The starting design was a 74-residue minibinder directed at a phage-related protein from Caldiarchaeum subterraneum.

Target sequence: MIRVLGVEAASRGLEKLGEDAVKHVEKVLAAAAEECMSRARENAPVRTGRLRESIAVSRQDKLAYVVEASAPYAGYVEFGTSRQRPRRYMQTALLQTLQTLRRRLQP

Starting design: QHKVIILKLNIRRRMKKNGKIRLEINIYLYVVEDEEEEEEALELIIKEEEEEEDEDVEEEEDVDVIIFIPDKQQ

Structure prediction before any mutation:
């Protein structure tokens, strides 16, 4: 039974070829996370400039990133409430970025 | 020499109880050395998805993309 957790195990079995593939994935993901943040800022409702400014990307690990909108009402704007429609500025950014990710991660 | 790298792109769109919203973007890499292990690895990857739950999340959406990366470019 094989378990591979993270980039280190992948590089051990495929030093010369696996390392190049892993480095490519790391670069693609880093660029995609930045793109996702930029698109989310562009999609954010304009009249809430504080919401747009609260959108940031942070790296949790080589292959783990978080794009977060940290304004206290950010989630309600995204998902909507009983009184306002969802704006889905994060979901839209994700979908736009996902197309790029799928293309760049395929051989 | 039938080595395959299986890439799982996992994206979670989560609303936290404090009103913040996050996109958690993770890539997991699995190295599979033969065909028998490939099926076994896929079962583990799927099973891992079914077990994840976080206590401080009010709303959540997951996207998983699985990509097979050959050992060598053609």
């Amino acid at each position: 039974m094989i378990r591979v957790l993270g980039v280190e195990a992948a590089s051990r079995g495929l030093e010369k070829l696996g390392e190049d593939a892993v480095k490519h994935v790391e670069k693609v993901l880093a660029a995609a996370a930045e793109e996702c943040m930029s698109r989310a800022r562009e999609n954010a409702p304009v009249r809430t400039g504080r919401l747009r400014e609260s959108i940031a990307v942070s790296r949790q690990d080589k292959l783990a990133y978080v794009v977060e909108a940290s304004a206290p009402y950010a989630g309600y704007v995204e998902f909507g409430t009983s009184r306002q429609r969802p704006r889905r500025y994060m979901q839209t950014a994700l979908l736009q970025t996902l197309q790029t990710l799928r293309r760049r991660l395929q051989p | 020499q039938h080595k395959v790298i299986i890439l799982k792109l996992n994206i979670r769109r989560r609303m936290k109880k404090n009103g913040k919203i996050r996109l958690e973007i993770n890539i997991y890499l699995y190295v599979v050395e033969d065909e028998e292990e490939e099926e076994e690895a896929l079962e583990l990857i799927i099973k891992e998805e079914e077990e994840e739950e976080d206590e401080d999340v009010e709303e959540e959406e997951d996207v998983d993309v699985i990509i097979f990366i050959p050992d060598k470019q053609q």

The binder's second strand paired, backbone to backbone, with the target strand around Y65 and V67. Side chains from all three binder strands leaned on largely hydrophobic target helices, and binder R13 formed a salt bridge with target E78. All structures and outcomes here were computed, and none was measured.

## Round 1: positions 19 and 44

The first variant was G19→V/L44→Y. Binder G19 made backbone hydrogen bonds with target A74 and G75, while helix residue L44 had no lasting target contact. Computationally, the variant bound far less favorably than the starting design, which remained the current lead. No reliable pose emerged. A branched side chain may not fit where glycine approached so closely, though the tyrosine could also have contributed.

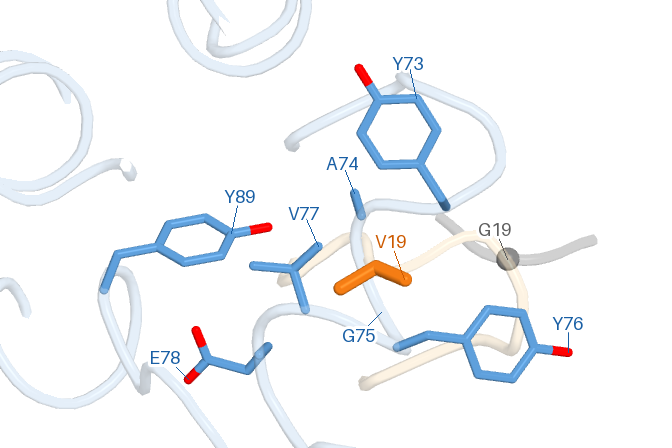
G19→V laid onto the earlier pose near target A74 and G75, with the old side chain gray, the new one orange and target residues blue. These views use one predicted model apiece and draw its polar contacts as dashes; the text follows the consensus of the predictions, so the two can differ.

## Round 2: positions 26 and 44

In N26→L/L44→M, binder N26 had only grazed target L63 and A64, and L44 lay off the interface. The variant was predicted to hold the target less firmly and was dropped. L26 rested against target A64 and M44 made no steady contact, which left the loss unexplained.

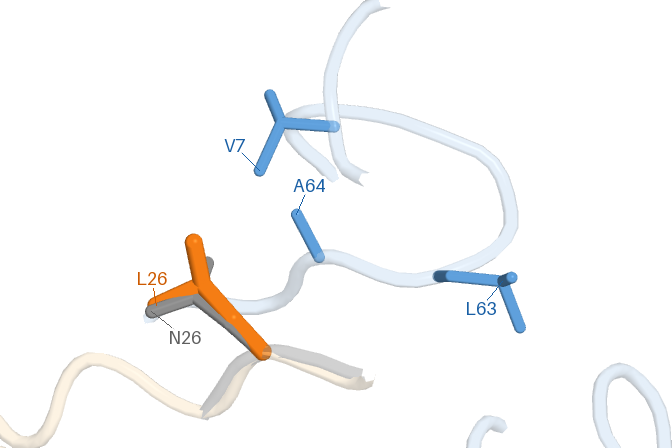
N26→L beside target V7, L63 and A64.

## Round 3: positions 21 and 23

I21→M/L23→Y altered two residues in the strand pairing. Both touched target M90; binder I21 also met target A74, G75, E78 and F79, and L23 met target L94. The prediction was much looser binding, so the current lead stayed. The variant could not be placed with confidence. Longer or bulkier side chains probably crowded this enclosed region.

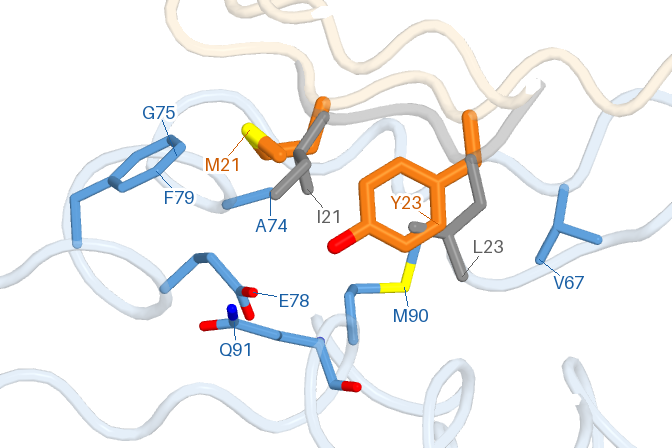
I21→M/L23→Y among target V67, F79 and M90.

## Round 4: positions 24 and 30

Next came E24→V/Y30→M. Binder E24 brushed target Y65 and V66, and Y30 had no regular partner. In the model, the variant appeared to bind less tightly and was set aside. V24 settled against target V66, M30 stayed free, and binder L29 lost target L63. With gains elsewhere too, the contacts gave no clear cause.

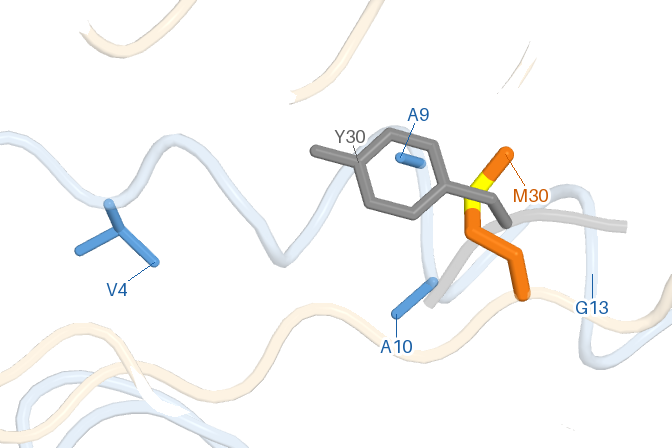
Y30→M near target V4, A9 and A10.

## Round 5: positions 25 and 72

I25→K/K72→M changed a binder residue whose backbone paired with target Y65, and a loop residue without steady contacts. Computed binding compared very unfavorably with the current lead, which was retained. No dependable pose was found. The likely problem was a lysine charge on the strand's hydrophobic face.

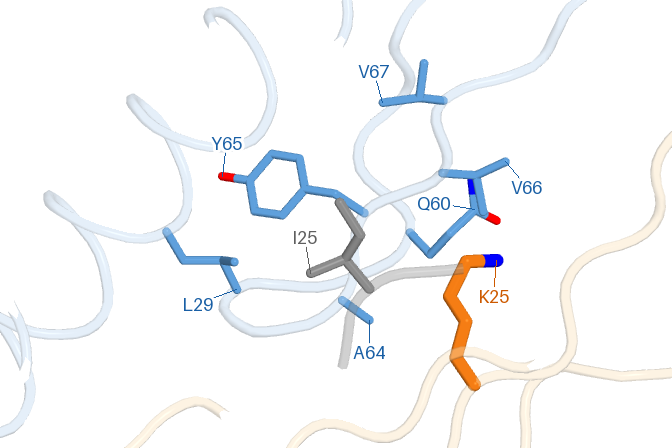
I25→K laid onto the earlier pose near target L29, Y65 and V67.

## Round 6: positions 29 and 31

In L29→R/V31→K, binder L29 had lain against target V22 and L63, while V31 skimmed target A9. The variant was predicted to hold on about as firmly and was not adopted. R29 formed a salt bridge with target E19, and K31 found no partner. The pose shifted, and binder L7 and L9 lost target L105 and L101, perhaps offsetting the new charge pair.

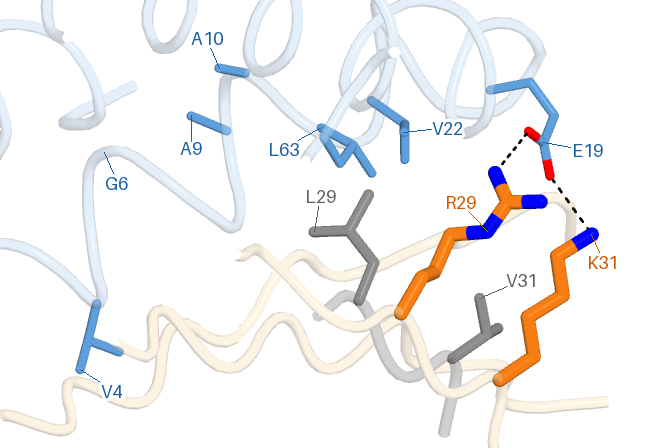
L29→R/V31→K near target E19, V22 and L63.

## Round 7: positions 15 and 21

M15→L/I21→V replaced binder M15, which touched target G75, Y76 and F79, and I21, which sat between target A74, F79 and M90. Predicted binding was tighter, and this variant became the current lead. L15 kept target F79, and V21 kept target A74, E78 and M90 along with its backbone bond to A69. Binder R13 now reached target M90 and I25 reached target C36, although G19 lost its bond to target A74. Shorter side chains may have let the sheet settle closer, but neither change was tested alone.

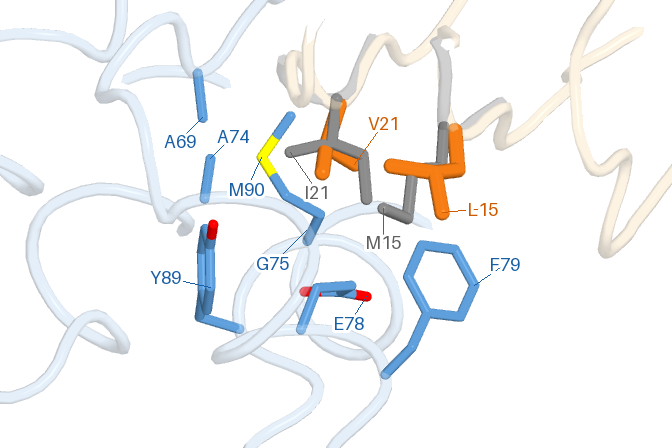
M15→L/I21→V against target A74, F79 and M90.

## Round 8: positions 23 and 40

L23→W/E40→K changed the binder leucine touching target M90 and L94, plus a helix residue with no stable target contact. The variant appeared, computationally, to bind far less tightly and was discarded. As in round 3, an aromatic residue at 23 came with no trustworthy pose, suggesting too little room for a ring.

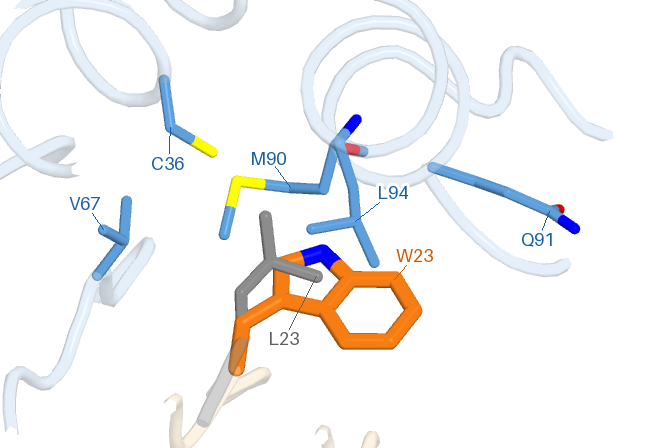
L23→W near target C36, M90 and L94.

## Round 9: positions 31 and 71

Then came V31→F/D71→L. In the current lead, binder V31 touched target L5 and made a backbone bond with target R3, while D71 had no steady partner. Computationally, the variant bound more favorably and took over as the current lead. F31 lay against target V4 and V22, its backbone now bonding to target L5, and L71 met target L14 and L17. Both plausibly covered exposed hydrophobic surface, though their shares could not be separated.

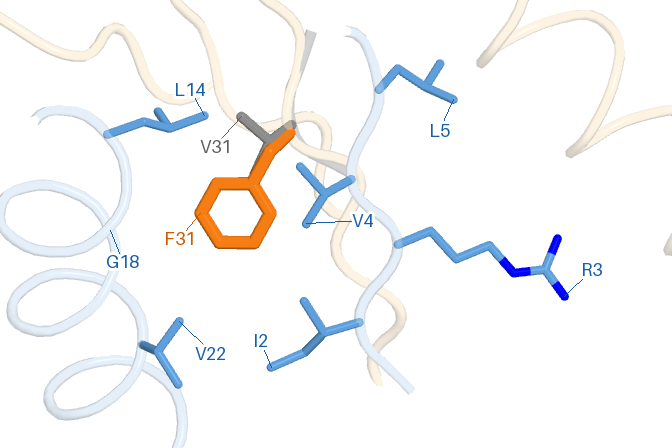
V31→F near target V4, L5 and V22.

## Round 10: positions 5 and 18

In I5→L/N18→D, binder I5 had lightly touched target G18 and A21, and loop residue N18 had no consistent contact. The modelled grip was about as firm, so the current lead stood. L5 grazed target A21 and D18 grazed target P72, probably too lightly to matter.

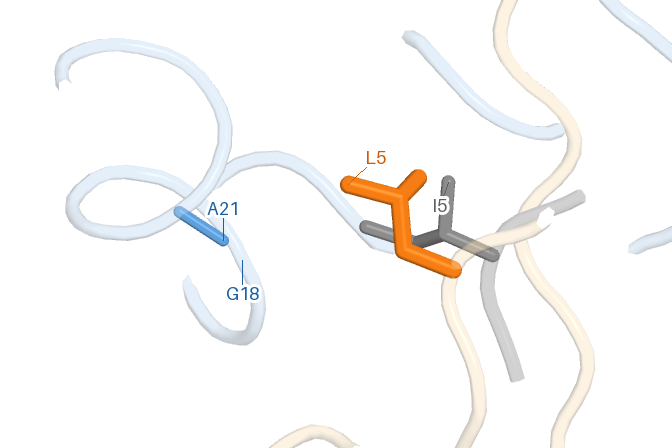
I5→L beside target G18 and A21.

## Round 11: positions 9 and 68

L9→I/F68→I changed binder L9, which rested on target L101, and F68, which just reached target P107. Predicted binding was on par with the current lead, and neither change was kept. Each isoleucine retained its predecessor's contact, as might be expected of one hydrophobic residue replacing another.

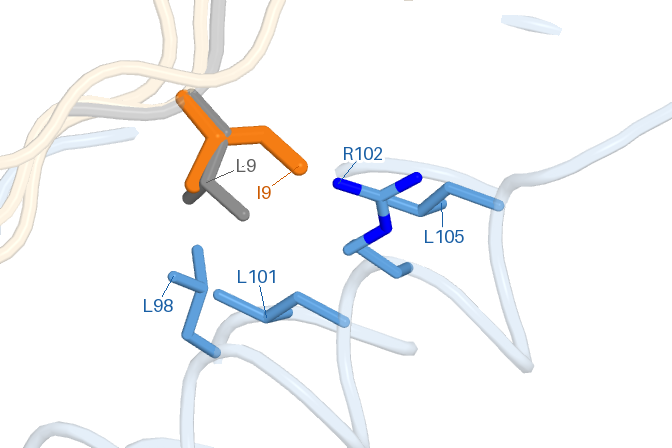
L9→I among target L98, L101 and L105.

## Round 12: positions 5 and 59

I5→L/E59→K revisited binder I5, near target G18 and A21, and reversed the charge of E59, which leaned on target F79. In the model, the variant appeared to bind just as tightly and was not carried forward. L5 again grazed target A21. K59 still touched target F79, suggesting that this contact used the side chain's carbons more than its charge.

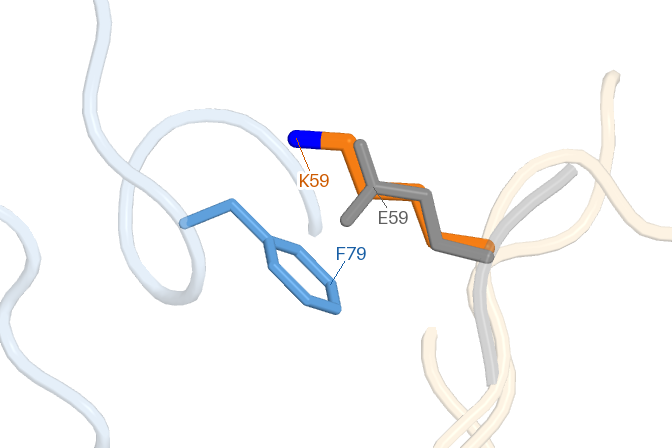
E59→K beside target F79.

## Round 13: positions 9 and 65

In L9→I/V65→I, binder L9 had contacted target L101, and V65 target R102. Computed binding was comparable, leaving the current lead in place. I9 kept target L101, while I65 lay against target L98 instead of R102. This helix face seemed to accept similar aliphatic residues interchangeably.

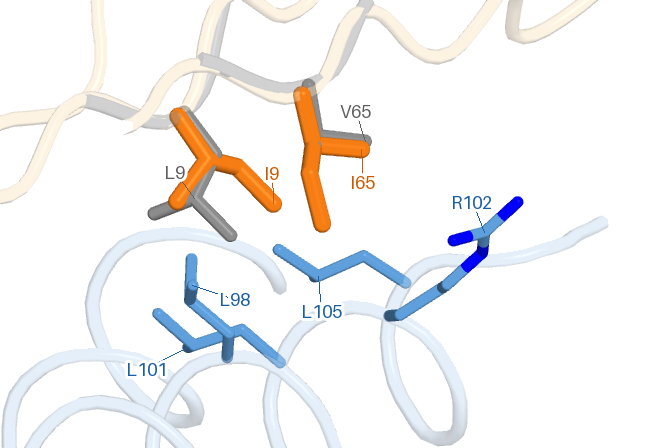
L9→I/V65→I along target L98, L101 and R102.

## Round 14: positions 20 and 61

K20→E/E61→V replaced binder K20, which lay against target E68 and S70, and E61, which hydrogen-bonded to target Q91. The variant was predicted to hold the target less firmly and was dropped. E20 put a negative charge near target E68, and V61 lost the hydrogen bond. Either the repulsion or the missing bond could have been responsible.

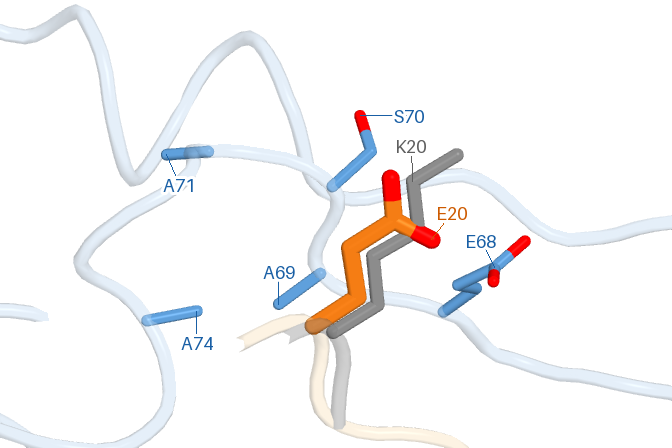
K20→E near target E68 and S70.

## Round 15: positions 27 and 41

In I27→R/A41→L, binder I27 had nestled among target V25, L29 and L63, and A41 had brushed target L5. Much looser binding was predicted, and the current lead remained. R27 gained a salt bridge with target E26 and a hydrogen bond to the backbone of target K62, while L41 touched target I2. However, the pose moved, and binder L7 and L9 lost target L105 and L101. The new polar bonds apparently could not repay the disturbed hydrophobic fit.

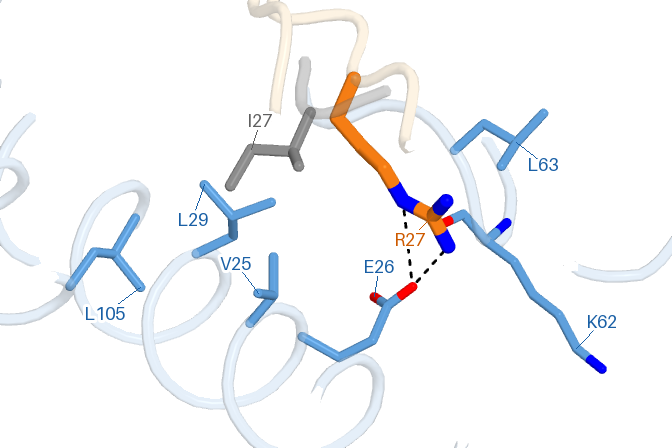
I27→R among target V25, E26, L29 and L63.

## Round 16: positions 23 and 26

L23→M/N26→S changed binder L23, against target M90 and L94, and N26, at the fringe of target L63 and A64. The variant appeared, computationally, to bind less tightly and was not kept. Both new residues preserved those contacts, but binder K20 and R22 lost touch with target E68. Flexible methionine may have filled the site less well than leucine, though the serine could also have mattered.

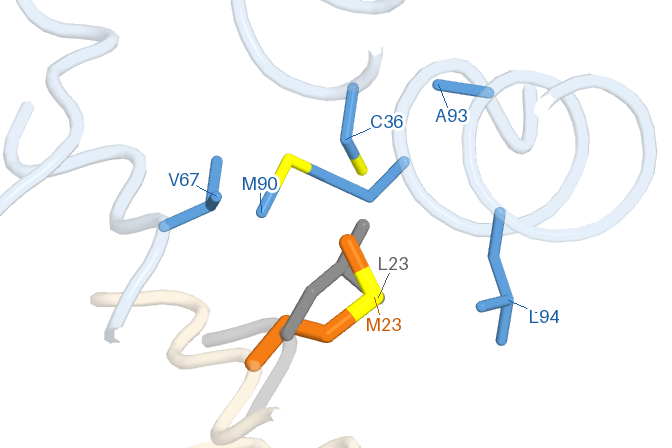
L23→M near target V67, M90 and L94.

## Round 17: positions 9 and 31

L9→F/F31→L swapped residue types between binder L9, on target L101, and F31, on target V4 and V22. Computed binding was far less favorable, so the current lead stayed. F9 reached both target L101 and L105, but L31 lost all steady contact, including the backbone bond to target L5. This supported a role for the ring at 31, although the bulkier F9 may also have displaced the sheet.

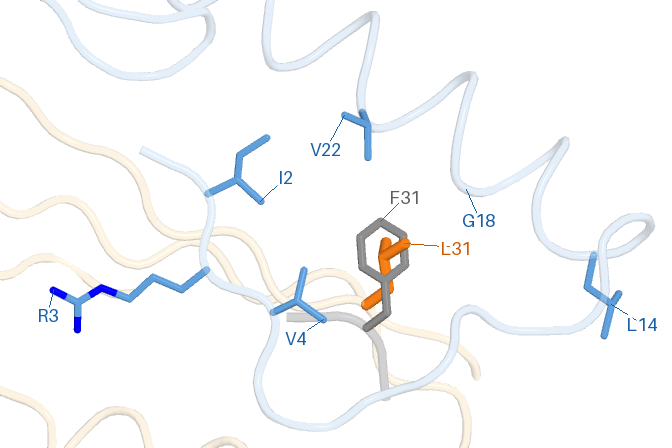
F31→L near target V4 and V22.

## Round 18: positions 5 and 61

In I5→A/E61→V, binder I5 had skimmed target G18 and A21, and E61 had bonded to target Q91. The predicted hold was much weaker, and the variant was discarded. Neither new residue kept a target contact. As in round 14, V61 came with binder I11 losing target L98 and R13 losing target M90, which cast suspicion on the loss of E61. Alanine at 5 may also have removed useful bulk that leucine had preserved.

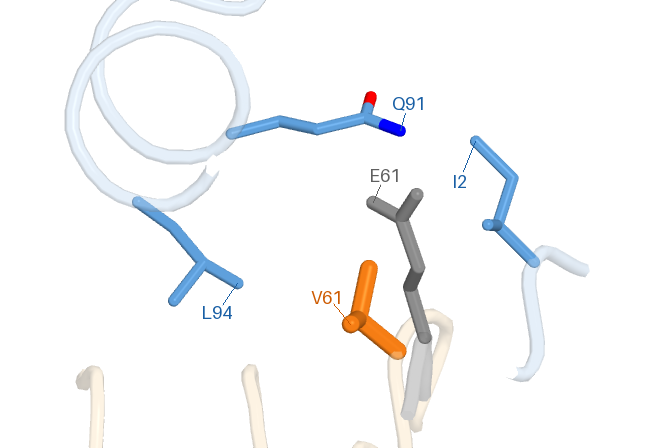
E61→V near target Q91 and L94.

## Round 19: positions 48 and 65

E48→L/V65→E replaced binder E48, salt-bridged to target R3, and V65, which touched target R102. Predicted binding was looser, and the current lead was retained. E65 formed a salt bridge with target R102, but L48 lost target R3, and hydrophobic contacts to target C36 and L98 disappeared. The new charge pair seemingly did not cover these losses.

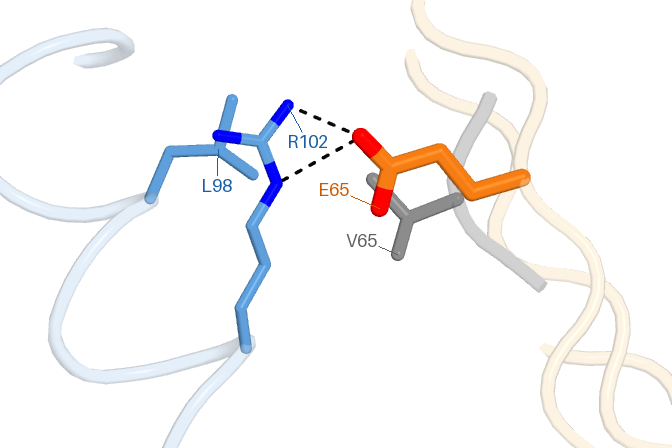
V65→E beside target L98 and R102.

## The resulting design

The best design was the round 9 variant, carrying M15→L/I21→V/V31→F/D71→L. It was predicted to bind far better than the start, with a confidently modelled interface.

Final design: QHKVIILKLNIRRRLKKNGKVRLEINIYLYFVEDEEEEEEALELIIKEEEEEEDEDVEEEEDVDVIIFIPLKQQ

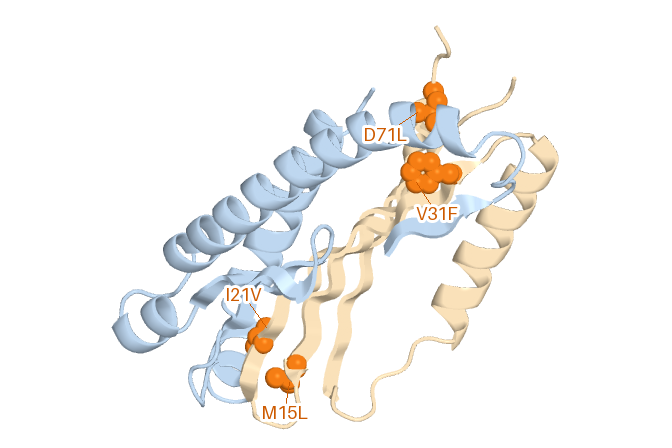
The final complex, with the target pale blue, the binder pale orange and side chains differing from the start as orange spheres.

## What this target wants

The predictions favored a binder strand paired with target L63 to A69 and, farther along, with target R3 and L5. Its inward face did best with compact hydrophobic residues: valine at binder position 21, leucine at 23 and isoleucine at 25 and 27, next to glycine at 19 and leucine at 15. Aliphatic residues at binder 7, 9, 11, 65 and 67 covered the target helix from L94 to L105. Phenylalanine at 31 and leucine at 71 extended the interface to target V4, V22, L14 and L17.

Around that core, the favored design kept binder R13 paired with target E78, E48 with target R3 and E61 with target Q91, and placed binder K20 and R22 beside target E68. Because changes came in pairs, individual effects remained inferences. With that caution, the predictions argued against rings at binder 23, charges at 25 or 27, an acid at 20, and giving up hydrophobic contact for a salt bridge.